Q: A tryptophan stands out on a helix of our target, a globin domain-containing protein from Bradyrhizobium. How does this 83-residue minibinder meet it?

Target: MRGSPQPQRSQDHSLRACWCDECTPEQVDLVRTSFDAMWPIRRDLADLCYNRFVELAPDARQMFGGDTEKQRKKVLDMITALVASLDERPMFQSLIAISGHKHAILGVQPSHFVAMGEALMWSFERQFGASFTPELRESWHTLYATAQNEMLRATGRHSSF

Starting binder: GEDEEFLDAVFDLVDDVLDDDEIDEDYIDLIKDYVKNNKSPKIYLFLRLLIKILSYQEGRAPRNKRKKIKKLKKALEKILGKR

Computed backbone of the complex, before any changes:
């Protein structure tokens, strides 16, 4: 769906391989700047996010091996990699292919991706309160939903049921 | 596979940089071995990913750790440039 003209240069879409097709350039900027601001407290955010995720999906703790500290680090690593790869679609595609294969082997379901997205938004709201504006929330939600859809596509080739 | 192991090694190095006061030189040798023994184009994508992540850390790190990260980035860039 095309809307009003973007404030940034129009060539960014054709010259940069941003993997978040549903994100506006403004939303990408909001994700980058907010991630920069989160960096000093990233471990506390990862803790909040993972603990909430396990509350929303209790079976996930056993699915991922039960080591809470290791899983907290993997959440942080993946979010960091998604942001770092924003302008490098081949890098993003390789991350998703590898992660999707791992998730398929573990038997991860769409409901687990939904729970992780909810946990992520909750952790940002908990940590930032009013600073986590509706615009910022929508930006992160769009980014996560795009990555989730690509991850689900990568895992779906083993869904024989 | 080899790509998954290398990506895991990339994240382990990032985690060690984040957690340790000293960066283990053995990780540089590990990265060199993966690059030497693996001809996948994805190895170079993951090296670029590692360098990008270290750049985020460098901007936020205390002065002494910043110097160590910069030295590590230089070593990785040299590996990347020799491909």
């Amino acid at each position: 769906m095309r809307g009003s003209p973007q404030p940034q240069r129009s060539q960014d879409h054709s010259l940069r391989a941003c993997w978040c097709d549903e994100c506006t350039p403004e939303q990408v900027d909001l994700v980058r700047t907010s991630f920069d601001a989160m960096w000093p407290i990233r471990r506390d955010l990862a803790d909040l996010c993972y603990n909430r995720f396990v509350e929303l999906a209790p079976d996930a703790r056993q699915m991922f091996g039960g080591d809470t500290e290791k899983q907290r680090k993997k959440v942080l690593d993946m979010i960091t990699a998604l942001v770092a790869s924003l302008d490098e679609r081949p890098m993003f595609q390789s991350l998703i292919a590898i992660s999707g294969h791992k998730h398929a082997i573990l038997g991860v379901q769409p409901s687990h991706f939904v729970a992780m997205g909810e946990a992520l938004m909750w952790s940002f709201e908990r940590q930032f309160g009013a600073s986590f504006t509706p615009e910022l929330r929508e930006s992160w939600h769009t980014l996560y939903a795009t990555a989730q859809n690509e991850m689900l596509r990568a895992t779906g080739r083993h869904s024989s049921f | 596979g080899e790509d998954e192991e290398f990506l895991d090694a990339v994240f382990d190095l990032v985690d060690d940089v984040l957690d340790d006061d000293e960066i283990d030189e053995d990780y540089i040798d590990l990265i060199k071995d993966y690059v030497k023994n693996n001809k996948s184009p994805k190895i170079y994508l993951f090296l670029r990913l590692l360098i990008k992540i270290l750049s985020y850390q460098e901007g936020r790190a205390p002065r002494n750790k910043r110097k160590k990260i910069k030295k590590l980035k230089k070593a990785l860039e040299k590996i990347l440039g020799k491909r």

A: The binder's Leu18, Gln57 and Arg60 gather around that residue, Trp39, as its first and third helices lie against the target. All structures and binding effects here are computed predictions, not measurements.

Q: Is the interaction likely to be reinforced by the binder substitutions p.Lys42Ser/p.Lys52Ile?

A: No, likely undermined severely. Lys42 touched target Ser94, while Lys52 rested on target Ala84 and formed salt bridges with Asp87 and Glu88. Isoleucine cannot pair with those acids, a plausible cause, but the variant cannot be placed reliably.

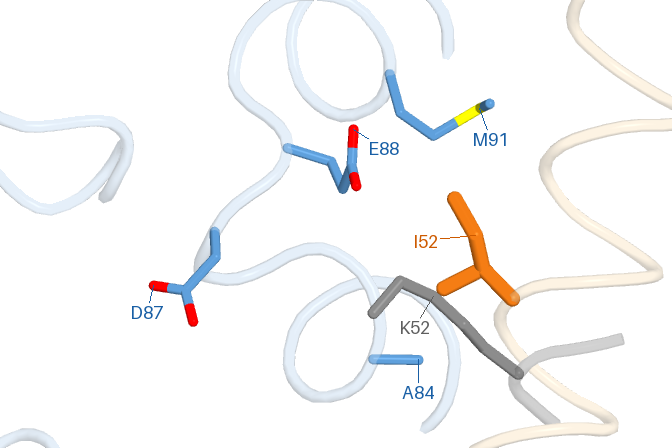
Binder p.Lys52Ile, with the old side chain gray and the new orange, beside target Ala84, Asp87, Glu88 and Met91 in blue. Each close-up shows one of several predicted models, with close polar atoms joined by dashes; the discussion ignores those that don't recur across predictions.

Q: Is the p.Glu4Asp/p.Phe11Leu version a better binder than the start?

A: No, it is predicted to be poorer. The shorter Asp4 keeps target Ile98 but loses the salt bridge to Lys102. Leu11 keeps target Asp77 but loses Ala81. Reduced reach at either position could be responsible.

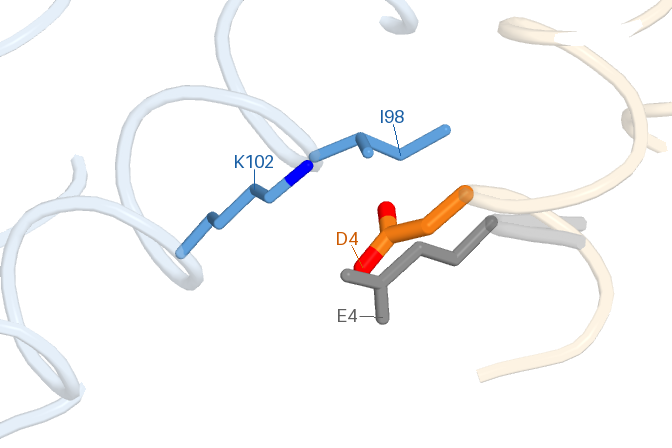
Binder p.Glu4Asp near target Ile98 and Lys102.

Q: Does binding survive p.Glu4Tyr intact?

A: Yes, and it is predicted to improve, making this the working design. Tyr4 gives up target Ile98 and the salt bridge, and lies against target Lys102 and Ile105. A broad ring may suit that surface better than a charge, though other contacts shift too: binder Lys42 gains a backbone hydrogen bond to target Ser94.

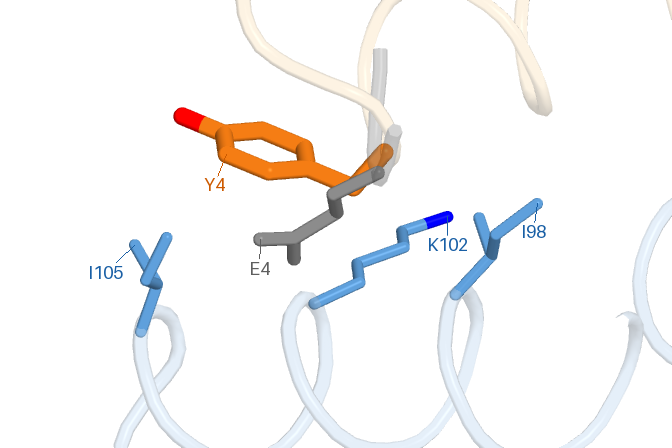
Binder p.Glu4Tyr near target Ile98, Lys102 and Ile105, with the old binder overlaid on the new pose.

Q: Does p.Asp15Glu/p.Ile43Leu bring stronger binding than the working design's?

A: No, modelled binding weakens. Glu15 moves from target Lys73 to Lys74, still near the like-charged Asp77, and Leu43 loses a marginal contact with target Ile98. Binder Asp8 also loses its salt bridge to target Lys74, which may contribute.

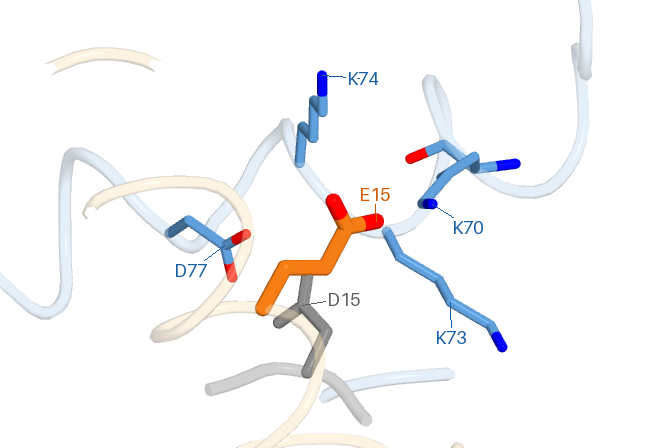
Binder p.Asp15Glu among target Lys70, Lys73, Lys74 and Asp77.

Q: Is p.Asp3Ile/p.Arg60Leu likely to reinforce the interaction?

A: No, it likely undermines it. Asp3 only grazed target Ile98, whereas Ile3 settles against it and His101. Leu60 touches target Asp36 and Trp39 but forfeits arginine's salt bridge to that aspartate, perhaps outweighing the added packing.

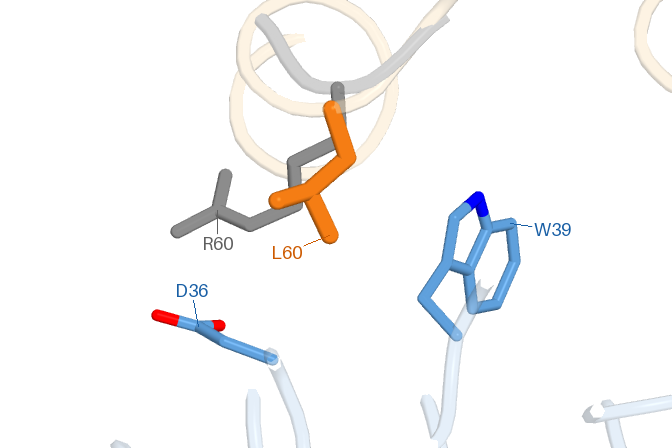
Binder p.Arg60Leu beside target Asp36 and Trp39.

Q: Does p.Asp12Glu make a better binder?

A: No, a poorer one is predicted. Either acid forms salt bridges with target Lys70 and Lys74, so the contacts do not explain the decline.

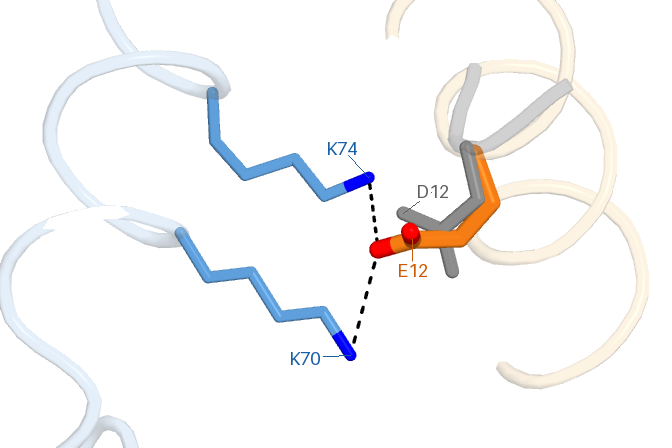
Binder p.Asp12Glu with target Lys70 and Lys74.

Q: Does binding come through p.Glu2Asp/p.Arg60Lys intact?

A: No, it is expected to weaken. Binder position 2, in a loop, has no lasting target contact either way. Lys60 retains the salt bridge to target Asp36 and adds packing there and on Trp39, leaving no evident cause.

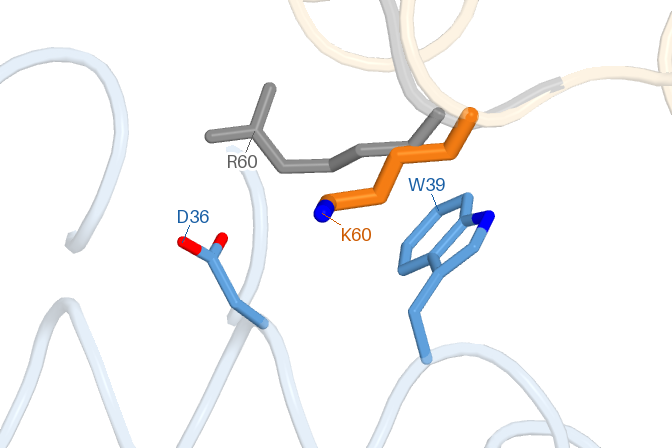
Binder p.Arg60Lys beside target Asp36 and Trp39.

Q: Does stronger binding result from p.Arg48Ile/p.Leu49Tyr?

A: No, predicted binding weakens sharply, and no dependable arrangement emerges. Arg48 merely brushed target Met91, but Leu49 nestled among target Ala84, Ser85, Met91 and Leu95. Tyrosine may be too bulky for that largely nonpolar hollow, although this round does not isolate it.

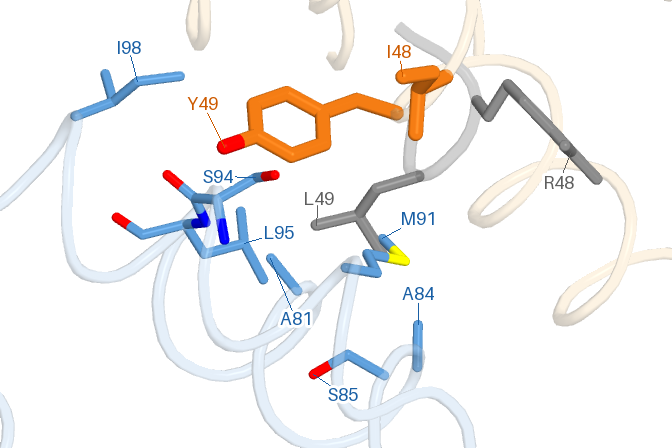
Binder p.Arg48Ile/p.Leu49Tyr with target residues including Ala84, Ser85, Met91 and Leu95.

Q: Is the interaction likely to be reinforced by p.Leu45Asn/p.Asn64Ser?

A: Yes, likely reinforced, and both join the working design. Asn45 touches target Pro90 as leucine did, while binder position 64 stays off the interface. Binder Arg48 and Lys52 gain packing against target Met91, suggesting a snugger third helix, but neither substitution can take sole credit.

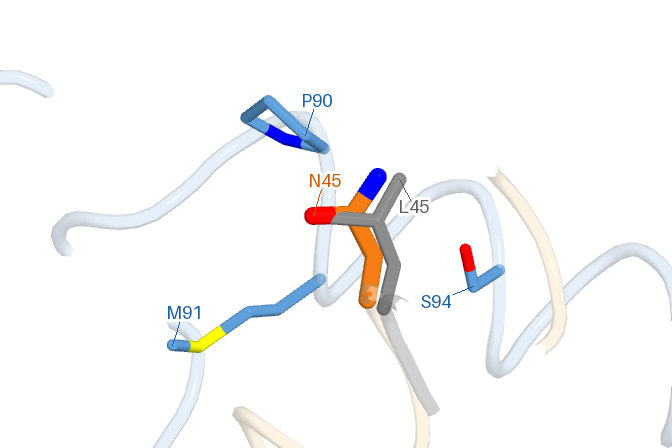
Binder p.Leu45Asn near target Pro90, Met91 and Ser94.

Q: Is the p.Phe46Ile/p.Glu77Lys version a better binder than the working design?

A: Yes, it is predicted to be better, so both carry forward. Phe46 leaned on target Ile98, whereas Ile46 also reaches target Ser94 and Leu95. Binder position 77 makes no stable contact before or after. The smaller, branched isoleucine may let the first helix settle too, since binder Tyr4, Leu7 and Phe11 gain contacts, though the charge reversal could contribute.

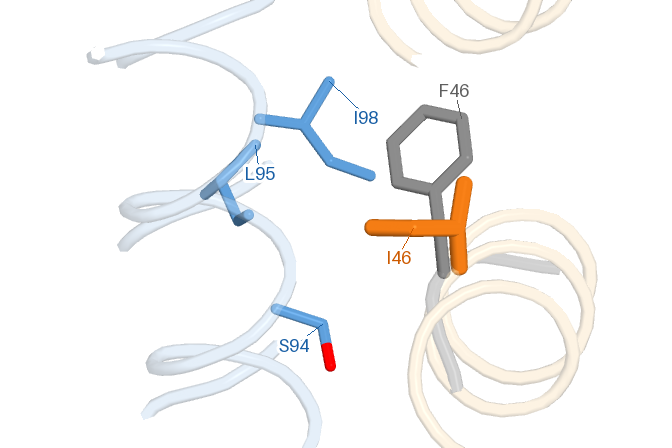
Binder p.Phe46Ile against target Ser94, Leu95 and Ile98.

Q: Does binding survive p.Asp15Asn/p.Leu50Met intact?

A: Yes, it is predicted to stay about level, and neither is adopted. Asp15 touched target Lys73 and sat near the negative Asp77; neutral Asn15 hydrogen-bonds to that acid instead. Binder position 50 remains out of contact. Binder Asp8 loses its salt bridge to target Lys102, among other shifts that may cancel out.

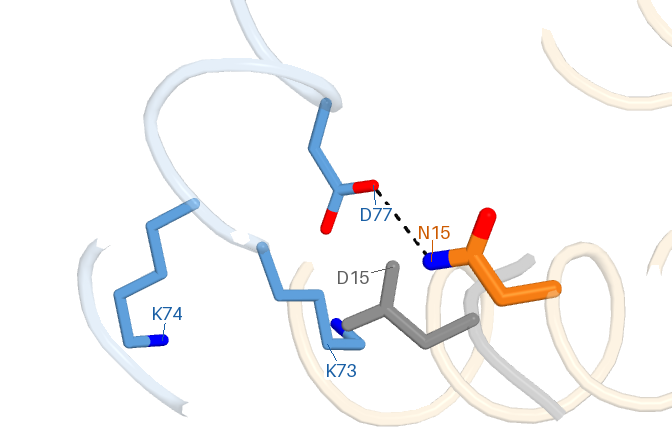
Binder p.Asp15Asn near target Lys73, Lys74 and Asp77.

Q: Does p.Phe11Gln/p.Asp15Tyr bring about stronger binding?

A: No, computed binding weakens. Phe11 covered target Asp77 and Ala81, whereas Gln11 only skims the surface. Tyr15 keeps the contact with target Lys73 and removes the like-charge pairing, so losing the phenyl ring seems the likelier cause.

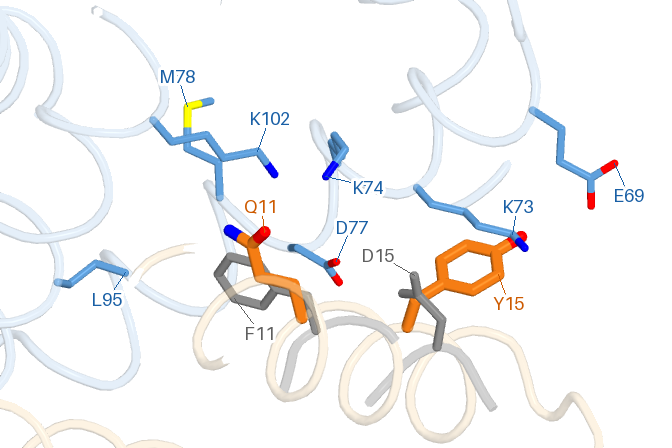
Binder p.Phe11Gln/p.Asp15Tyr with target residues including Lys73, Lys74, Asp77 and Lys102.

Q: Is p.Arg60Lys alone likely to reinforce the interaction?

A: No, it likely leaves it much as is, and arginine stays. Both side chains pair with target Asp36 and lie on Trp39, so either positive group seems adequate. That casts suspicion on p.Glu2Asp in the earlier round, though the working design has since changed.

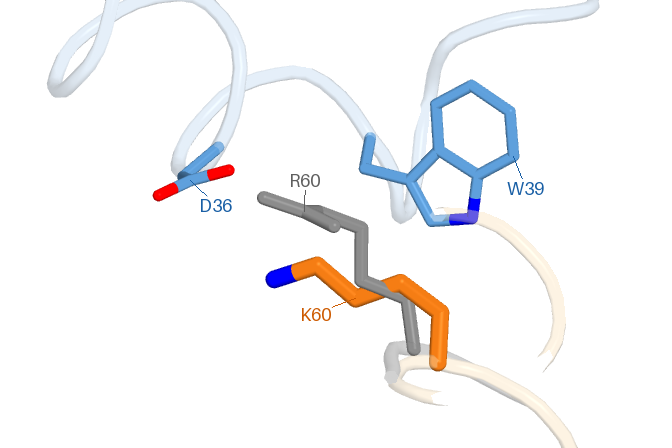
Binder p.Arg60Lys with target Asp36 and Trp39.

Q: Does p.Arg48Lys make a better binder than the working design?

A: No, they are predicted to be on par, and Arg48 remains. Either residue just grazes target Met91. Binder Lys52 loses its hydrogen bond to the backbone of target Ala84, at no apparent cost.

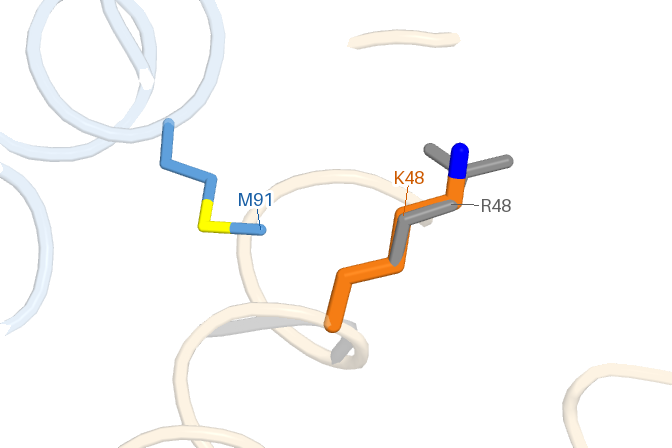
Binder p.Arg48Lys near target Met91.

Q: Does binding stay intact with p.Asp15Asn alone?

A: Yes, predicted binding is about the same, and Asp15 is retained. Asn15 still touches target Lys73 and replaces the like-charge pairing with a hydrogen bond to target Asp77. Perhaps the target's nearby lysines already offset the repulsion.

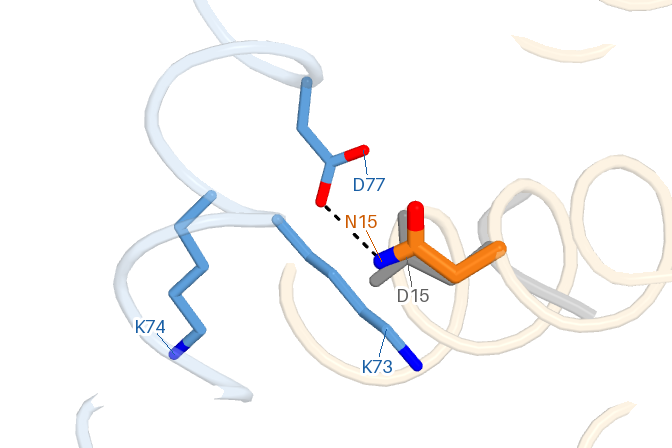
Binder p.Asp15Asn beside target Lys73, Lys74 and Asp77.

Q: Which design comes out best overall?

A: The one carrying p.Glu4Tyr/p.Leu45Asn/p.Phe46Ile/p.Asn64Ser/p.Glu77Lys, predicted to bind far better than the start: GEDYEFLDAVFDLVDDVLDDDEIDEDYIDLIKDYVKNNKSPKIYNILRLLIKILSYQEGRAPRSKRKKIKKLKKALKKILGKR

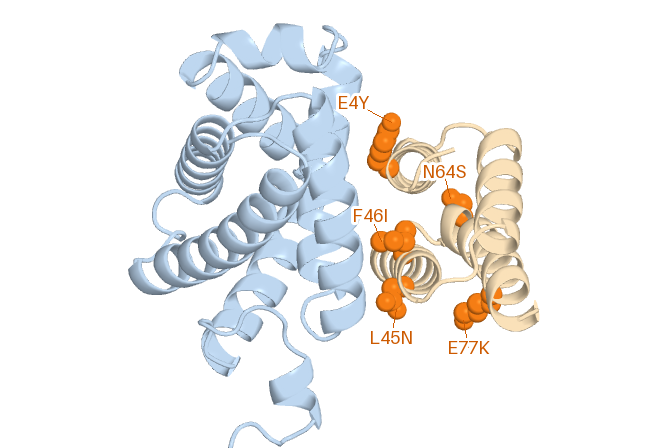
The final complex, with the target pale blue, the binder pale orange and side chains that differ from the start as orange spheres.

Q: What does this target want from a binder?

A: The predictions favor a nonpolar center flanked by complementary charges. On the binder's first helix, they favor tyrosine at position 4 against target His101, Lys102 and Ile105, the only gain traced to a single substitution. Leucine at 7 and phenylalanine at 11 extend that packing.

On the third helix, they favor aliphatic side chains at 46 and 49, facing target Met91, Leu95 and Ile98. Position 45 can be polar: in the final model, its asparagine hydrogen-bonds to target Ser94 and the Pro90 backbone. Positive charge appears useful at 52, for target Asp87 and Glu88, and at 60, for target Asp36 beside Trp39.

The predictions argue against lengthening binder Asp12 and find no gain from asparagine at 15. Less firmly, because those substitutions came in pairs, they advise against removing the ring at 11, crowding position 49, or replacing the charges at 52 and 60 with nonpolar groups.